Biochemist: How does a nanobody grip a patch of ribulose-bisphosphate carboxylase from Ochrophyta where greasy side chains sit among charges and exposed backbone?

The target: MPLVKLFAQKTLSKPINLSSLQSKLCAIWNTKPNTTKLILTRVDDWTDESFQEDVYVDIRAYGKPERTREMVLDGMNKVQDAFKTEGLIANVRLETYEGERYFHVPPKET

The starting nanobody: QVQLVESGGGLVQVGGSLRLSCVVSGSPFELQPAGWYRQAPGKRREMVADIYTSGGTKYAGSVKGRFTISRDNAKKTSYLQMNNVKPEDTGVYYCRLGLFNAYWGQGTQVTVSS

Predicted structure:
């Protein structure tokens, strides 16, 4: 399950619709709706002005050998397009992890 | 529910041609990379061809110049055109759809005979 962290400056006036973006990303992942968690962090400022972006998008996803570099870049371009349809210029980065180095303790049941 | 249905497999003579089809339902096909893989008995499933949402393609060295992958987003279908087939092309051919959550067809047998 990919984790998607979004960073935007507090001064950004454009709306960010997390539910709509989540649905679009799930379609790109080819997964059931609501299977991707999006976390939005609003920040005071950032230092790199080399790109003109509204949102910095940091994706962590499980790696598999059959996912080639070209296939991942193809998917990242679709993610960028999804933000563009929402009126947002996205700077998209993605890093993969191997299952042996991924650990999760779910919330305990009450 | 996502379904991938392969068709077009069968018996083909060495040097002949065969066209495989994979019809997809229950998925936004146009947003997904697609591919064809094959498996000979006792071997691992291996990539034959990939086609990206951009239309870009990639082929295994053993089939380059003989096989062509294509897609029709309106029909939610991917195709593998197999030309000048060789005995080593014998195996079960599977279509694949998706980047992170990949789906596979049930497979269609291709047998190359002399």
């Amino acid at each position: 399950m990919p984790l998607v962290k979004l960073f935007a400056q507090k001064t950004l006036s454009k709306p960010i619709n997390l539910s709509s973006l989540q649905s679009k990303l799930c379609a790109i992942w080819n997964t059931k709706p609501n299977t991707t968690k999006l976390i939005l962090t609003r920040v005071d400022d950032w230092t790199d002005e080399s790109f003109q972006e509204d949102v910095y998008v940091d994706i962590r996803a499980y790696g598999k050998p059959e996912r080639t570099r070209e296939m991942v870049l193809d998917g990242m371009n679709k993610v960028q397009d999804a933000f563009k349809t929402e009126g947002l210029i996205a700077n998209v980065r993605l890093e993969t992890y191997e299952g042996e180095r991924y650990f999760h303790v779910p919330p305990k049941e009450t | 529910q996502v379904q991938l249905v392969e068709s077009g497999g069968g018996l083909v003579q060495v040097g002949g041609s065969l066209r495989l089809s994979c019809v997809v339902s229950g998925s936004p096909f146009e947003l997904q990379p697609a591919g064809w893989y094959r498996q000979a008995p006792g071997k691992r499933r291996e990539m034959v061809a990939d086609i990206y949402t951009s239309g870009g393609t990639k082929y295994a060295g053993s089939v380059k110049g003989r096989f062509t992958i294509s897609r029709d987003n309106a029909k939610k279908t991917s195709y593998l055109q197999m030309n000048n087939v060789k005995p080593e092309d014998t195996g079960v051919y599977y279509c694949r759809l998706g980047l992170f959550n990949a789906y596979w067809g049930q497979g269609t047998q291709v047998t190359v005979s002399s």

Structural biologist: It has to cover the greasy parts while satisfying the polar ones. Numbering runs sequentially along each chain, without an antibody scheme. All structures and binding outcomes here are computed, and none has been measured.

Biochemist: The binder's Y103, in CDR3, rests against the target's N30 and hydrogen-bonds to its backbone. True or false: Y103N would boost affinity.

Structural biologist: False; predicted affinity goes down. No reliable pose emerges, and the start remains the current lead. Asparagine may be too short to replace the ring's packing.

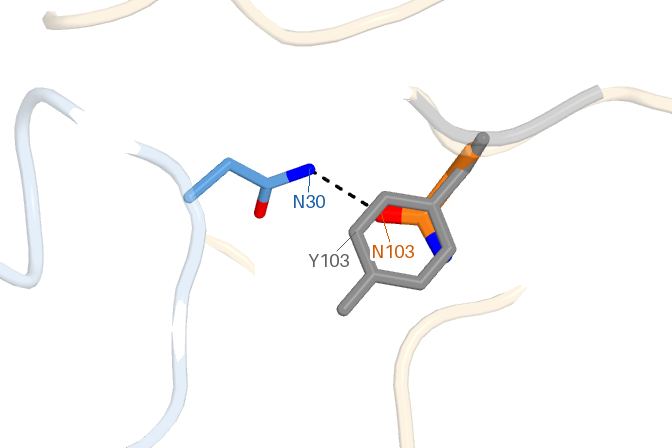
Y103N beside the target's N30, with the old side chain gray, the new one orange and target residues blue. These views use one predicted model apiece and draw its polar contacts as dashes; the description keeps to bonds found in a majority of the models.

Biochemist: F100, also in CDR3, touches the target's P2, W29, A61, R67 and L94. Does F100I reduce binding?

Structural biologist: No, predicted binding increases, making this the current lead. Isoleucine keeps P2, W29 and a backbone hydrogen bond to R67. The binder's R96 and N101 gain packing on E66 and N30 respectively, while Y103 loses its hydrogen bond. A smaller side chain may let the loop settle better.

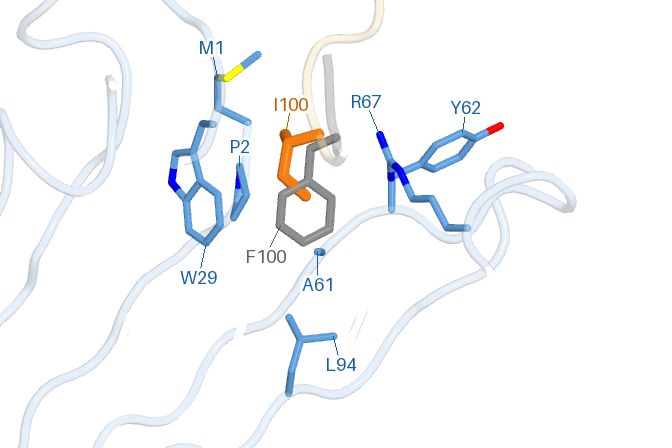
F100I among target residues including P2, W29, A61 and R67.

Biochemist: In CDR1, L31 touches the target's A27; in CDR3, N101 hydrogen-bonds to the backbone of W29 and N30. Is binding diminished in the L31V, N101Y variant?

Structural biologist: Yes, sharply diminished in the prediction, with no dependable pose. Tyrosine may disrupt those bonds, but either mutation could be responsible.

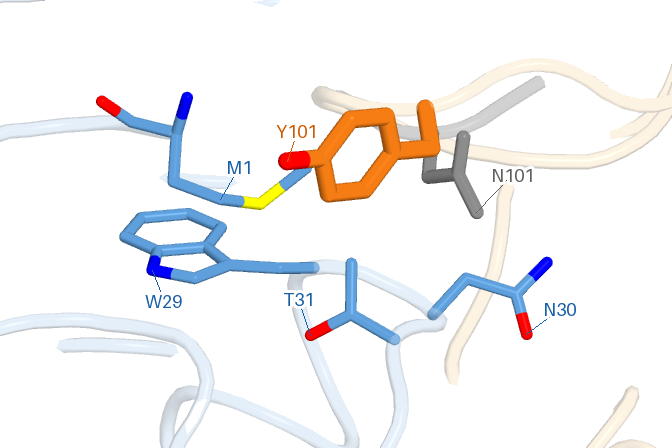
N101Y near the target's W29, N30 and T31, laid onto the earlier design's pose.

Biochemist: N101 also lies against the target's T31. What happens to affinity with N101L alone?

Structural biologist: Predicted affinity falls steeply, and the placement is uncertain. Leucine is similar in size but cannot hydrogen-bond through its side chain, so the amide probably matters.

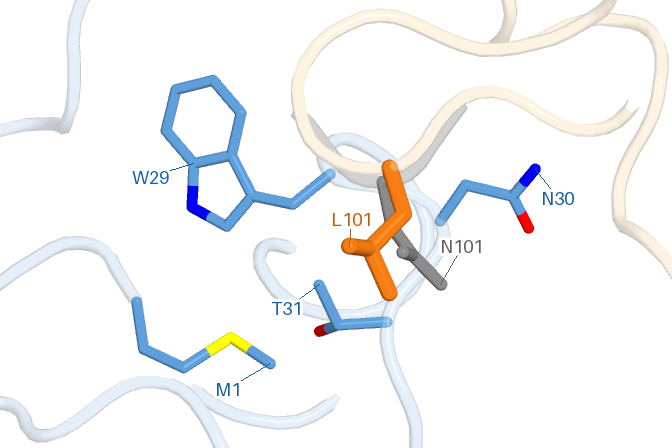
N101L near the target's W29, N30 and T31.

Biochemist: P33 in CDR1 contacts the target's M71, and L97 in CDR3 grazes N30. Would P33R with L97F be a gain or a loss?

Structural biologist: A large predicted loss, without a trustworthy pose. Both residues grow, so crowding is plausible, though this pair cannot tell us where.

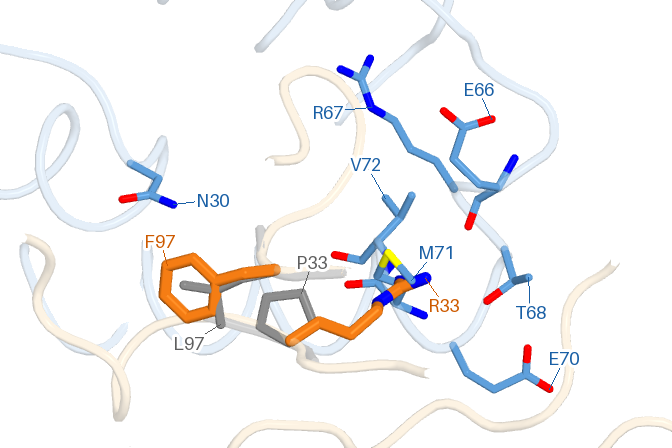
P33R and L97F laid onto the earlier design's pose, near target residues including N30 and M71.

Biochemist: The binder's R96 lies against the target's E66 and M71. True or false: R96T would strengthen binding.

Structural biologist: False; computed affinity drops greatly, and no clear pose appears. Threonine probably cannot reach as far, and it removes a positive charge near a glutamate.

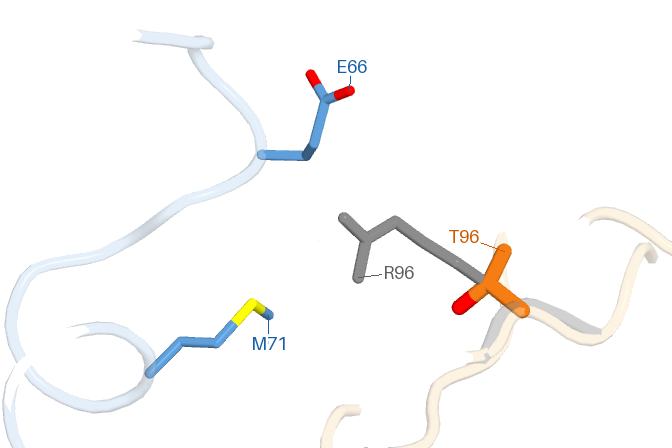
R96T laid onto the earlier design's pose, with the target's E66 and M71.

Biochemist: L99 in CDR3 touches the target's R67, M71 and V72. Does L99F weaken binding?

Structural biologist: No, it is predicted to strengthen it, and joins F100I in the current lead. The ring contacts I28, W29, M71 and G75, while the backbone bond to R67 survives. It seems to fill a hydrophobic hollow between helices more fully.

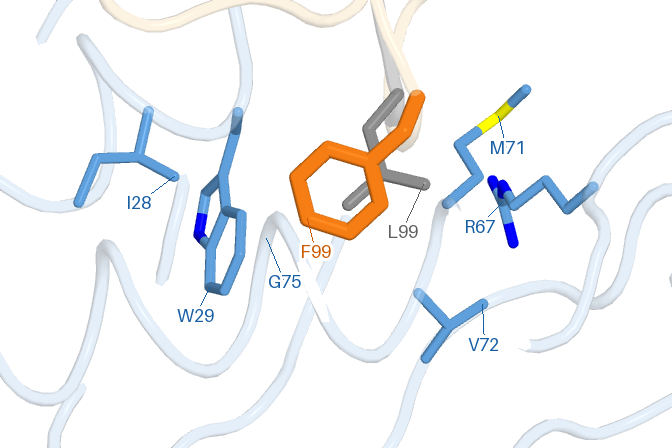
L99F among the target's I28, W29, R67, M71, V72 and G75.

Biochemist: Y52 in CDR2 lies across the target's E70, M71 and D74. Is binding diminished with Y52N?

Structural biologist: Yes, the prediction is much weaker, with no settled pose. A small amide probably cannot cover that helix face as a ring does.

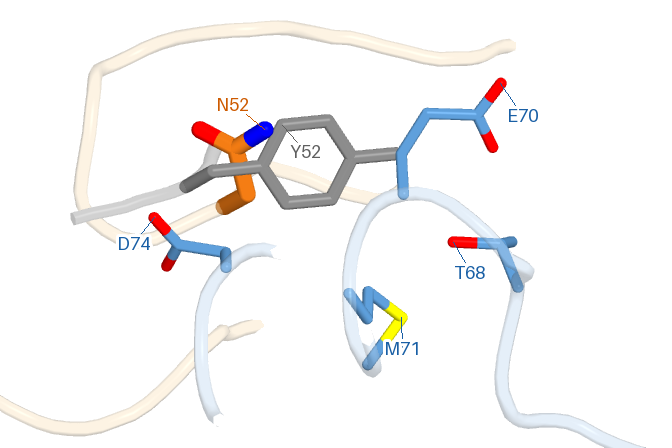
Y52N near the target's T68, E70, M71 and D74.

Biochemist: Back to the binder's L31, against the target's A27. What happens to affinity with L31K?

Structural biologist: Modelled affinity falls a long way, and the docking is unreliable. Lysine puts a charge at a nonpolar contact, and the target's nearby K78 may repel it.

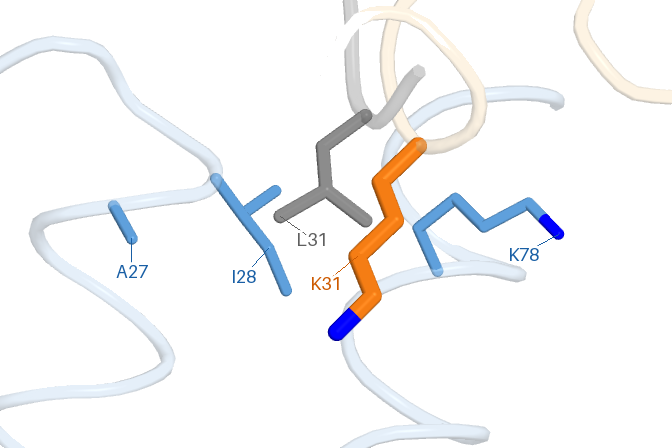
L31K near the target's A27, I28 and K78.

Biochemist: Would Y52W, at the binder's contact with E70, M71 and D74, be a gain or a loss?

Structural biologist: A predicted loss, though milder than with asparagine. Tryptophan touches the same residues, so the contacts don't explain it.

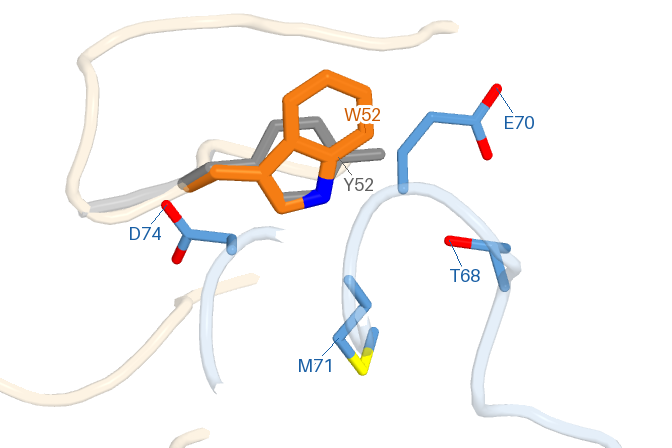
Y52W against the target's E70, M71 and D74.

Biochemist: In the current lead, K58 of CDR2 forms a salt bridge with the target's E70. True or false: K58R would boost affinity.

Structural biologist: False; predicted affinity stays about level, and the lead keeps lysine. Arginine rests on T68 instead, while the binder's F99 trades I28 for V72. The bridge appears dispensable, or the new packing offsets its loss.

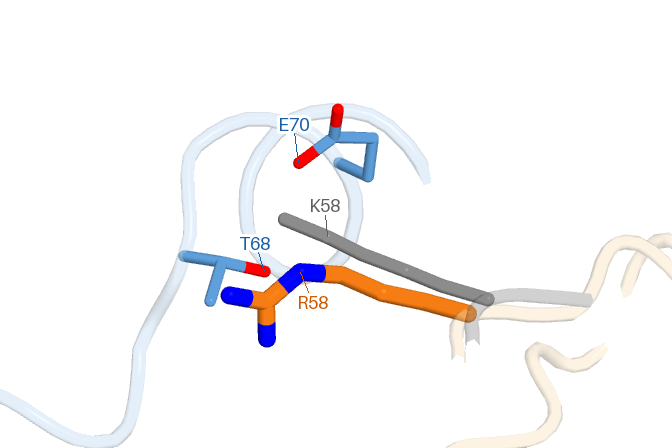
K58R with the target's T68 and E70.

Biochemist: The binder's Q32 hydrogen-bonds to the target backbone at A27 and I28, and its T53 bonds to D74 and touches K78. Does Q32L with T53S reduce binding?

Structural biologist: Yes, heavily in the prediction, leaving no credible pose. Leucine forfeits the amide's bonds, while serine keeps a hydroxyl but loses a methyl. I suspect Q32L more, but neither is isolated.

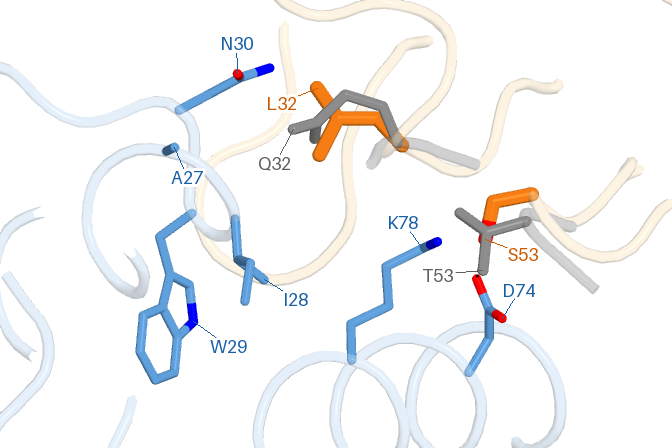
Q32L and T53S near target residues including A27, I28, D74 and K78.

Biochemist: Now P33R alone, replacing the proline against the target's M71. Is binding diminished?

Structural biologist: Yes, predicted binding is greatly diminished, and the pose is unresolved. So arginine is damaging without L97F, probably being too long and charged for this nonpolar contact.

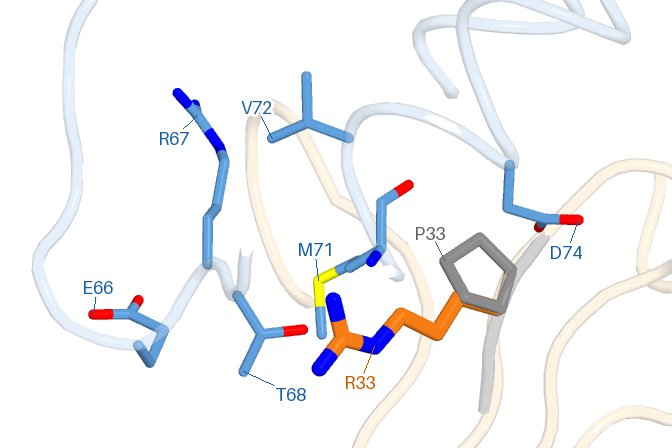
P33R laid onto the earlier design's pose, near target residues including R67, M71 and D74.

Biochemist: The binder's I100 touches the target's P2 and W29, and N101 bonds to the backbone of W29 and N30. What happens with I100F and N101D together?

Structural biologist: Expected affinity plunges, with no convincing pose. The restored ring may crowd the binder's F99, and aspartate lacks the amide's hydrogen-bond donor; their shares are unknown.

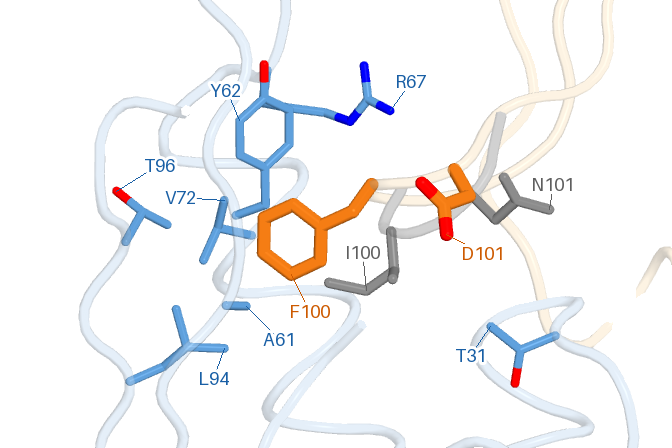
I100F and N101D near target residues including T31, A61, R67 and L94.

Biochemist: P28 in CDR1 sits against the target's A27. Would P28D, paired with N101D at the N30 contact, be a gain or a loss?

Structural biologist: A large computed loss. D28 only brushes A27. D101 keeps T31 and the main-chain bond with W29 but loses the bond to N30, and added packing by the binder's K58 and F99 doesn't compensate. That again suggests the amide matters, though P28D may contribute.

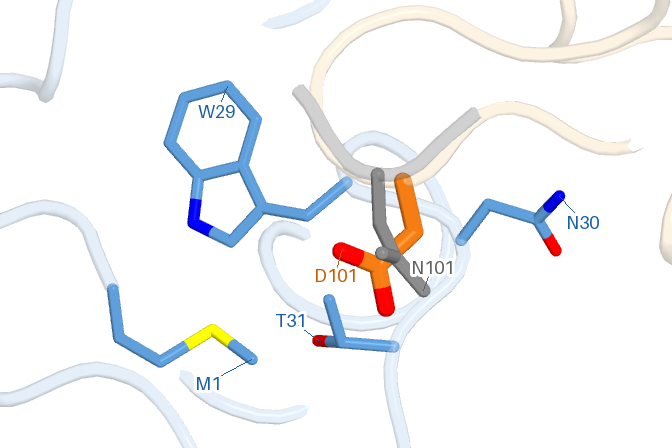
N101D with the target's W29, N30 and T31.

Biochemist: The binder's P33 touches the target's M71, and Y103 touches N30. True or false: P33V with Y103F would boost affinity.

Structural biologist: True, predicted affinity goes up, and this becomes the current lead. Both contacts persist, and the binder's F99 adds V72. Valine stays small and nonpolar, and phenylalanine sheds a hydroxyl that no longer bonded to the target. Neither can take the credit alone.

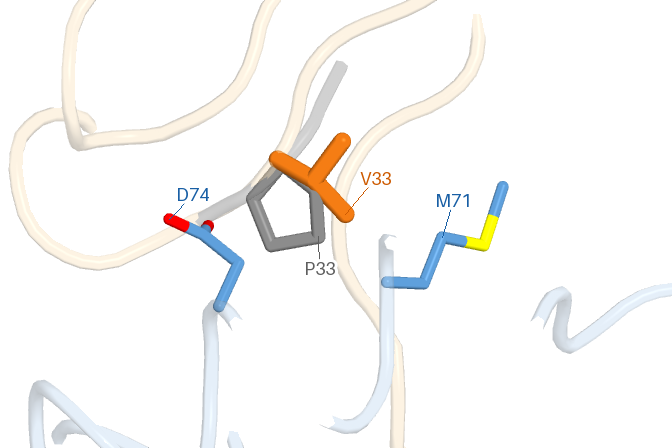
P33V beside the target's M71 and D74.

Biochemist: Which design comes out best overall?

Structural biologist: That one, carrying P33V, L99F, F100I and Y103F. Its predicted binding is far better than the start's, though the modelled interface is only moderately confident.

Its sequence: QVQLVESGGGLVQVGGSLRLSCVVSGSPFELQVAGWYRQAPGKRREMVADIYTSGGTKYAGSVKGRFTISRDNAKKTSYLQMNNVKPEDTGVYYCRLGFINAFWGQGTQVTVSS

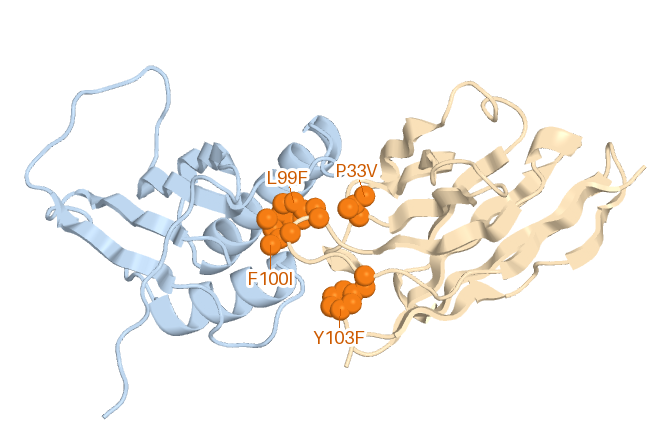
The final complex, with the target pale blue, the binder pale orange and side chains that differ from the start as orange spheres.

Biochemist: So what does this target want from a binder?

Structural biologist: The predictions favor a hydrophobic center in CDR3: phenylalanine at 99, between the target's I28, W29 and M71, and the smaller isoleucine at 100, against P2 and W29. Around the target's M71, they favor a compact nonpolar residue at binder position 33, tyrosine at 52 and arginine at 96. Near A27 and N30, they favor leucine at 31, asparagine at 101 and an aromatic ring at 103.

The binder's P28, Q32 and T53 look worth keeping, though each changed only in a pair, while 58 accepts lysine or arginine. The predictions argue against positive charge at 31 or 33, short polar replacements at 52, 96 or 103, tryptophan at 52, and giving up the amide at 101.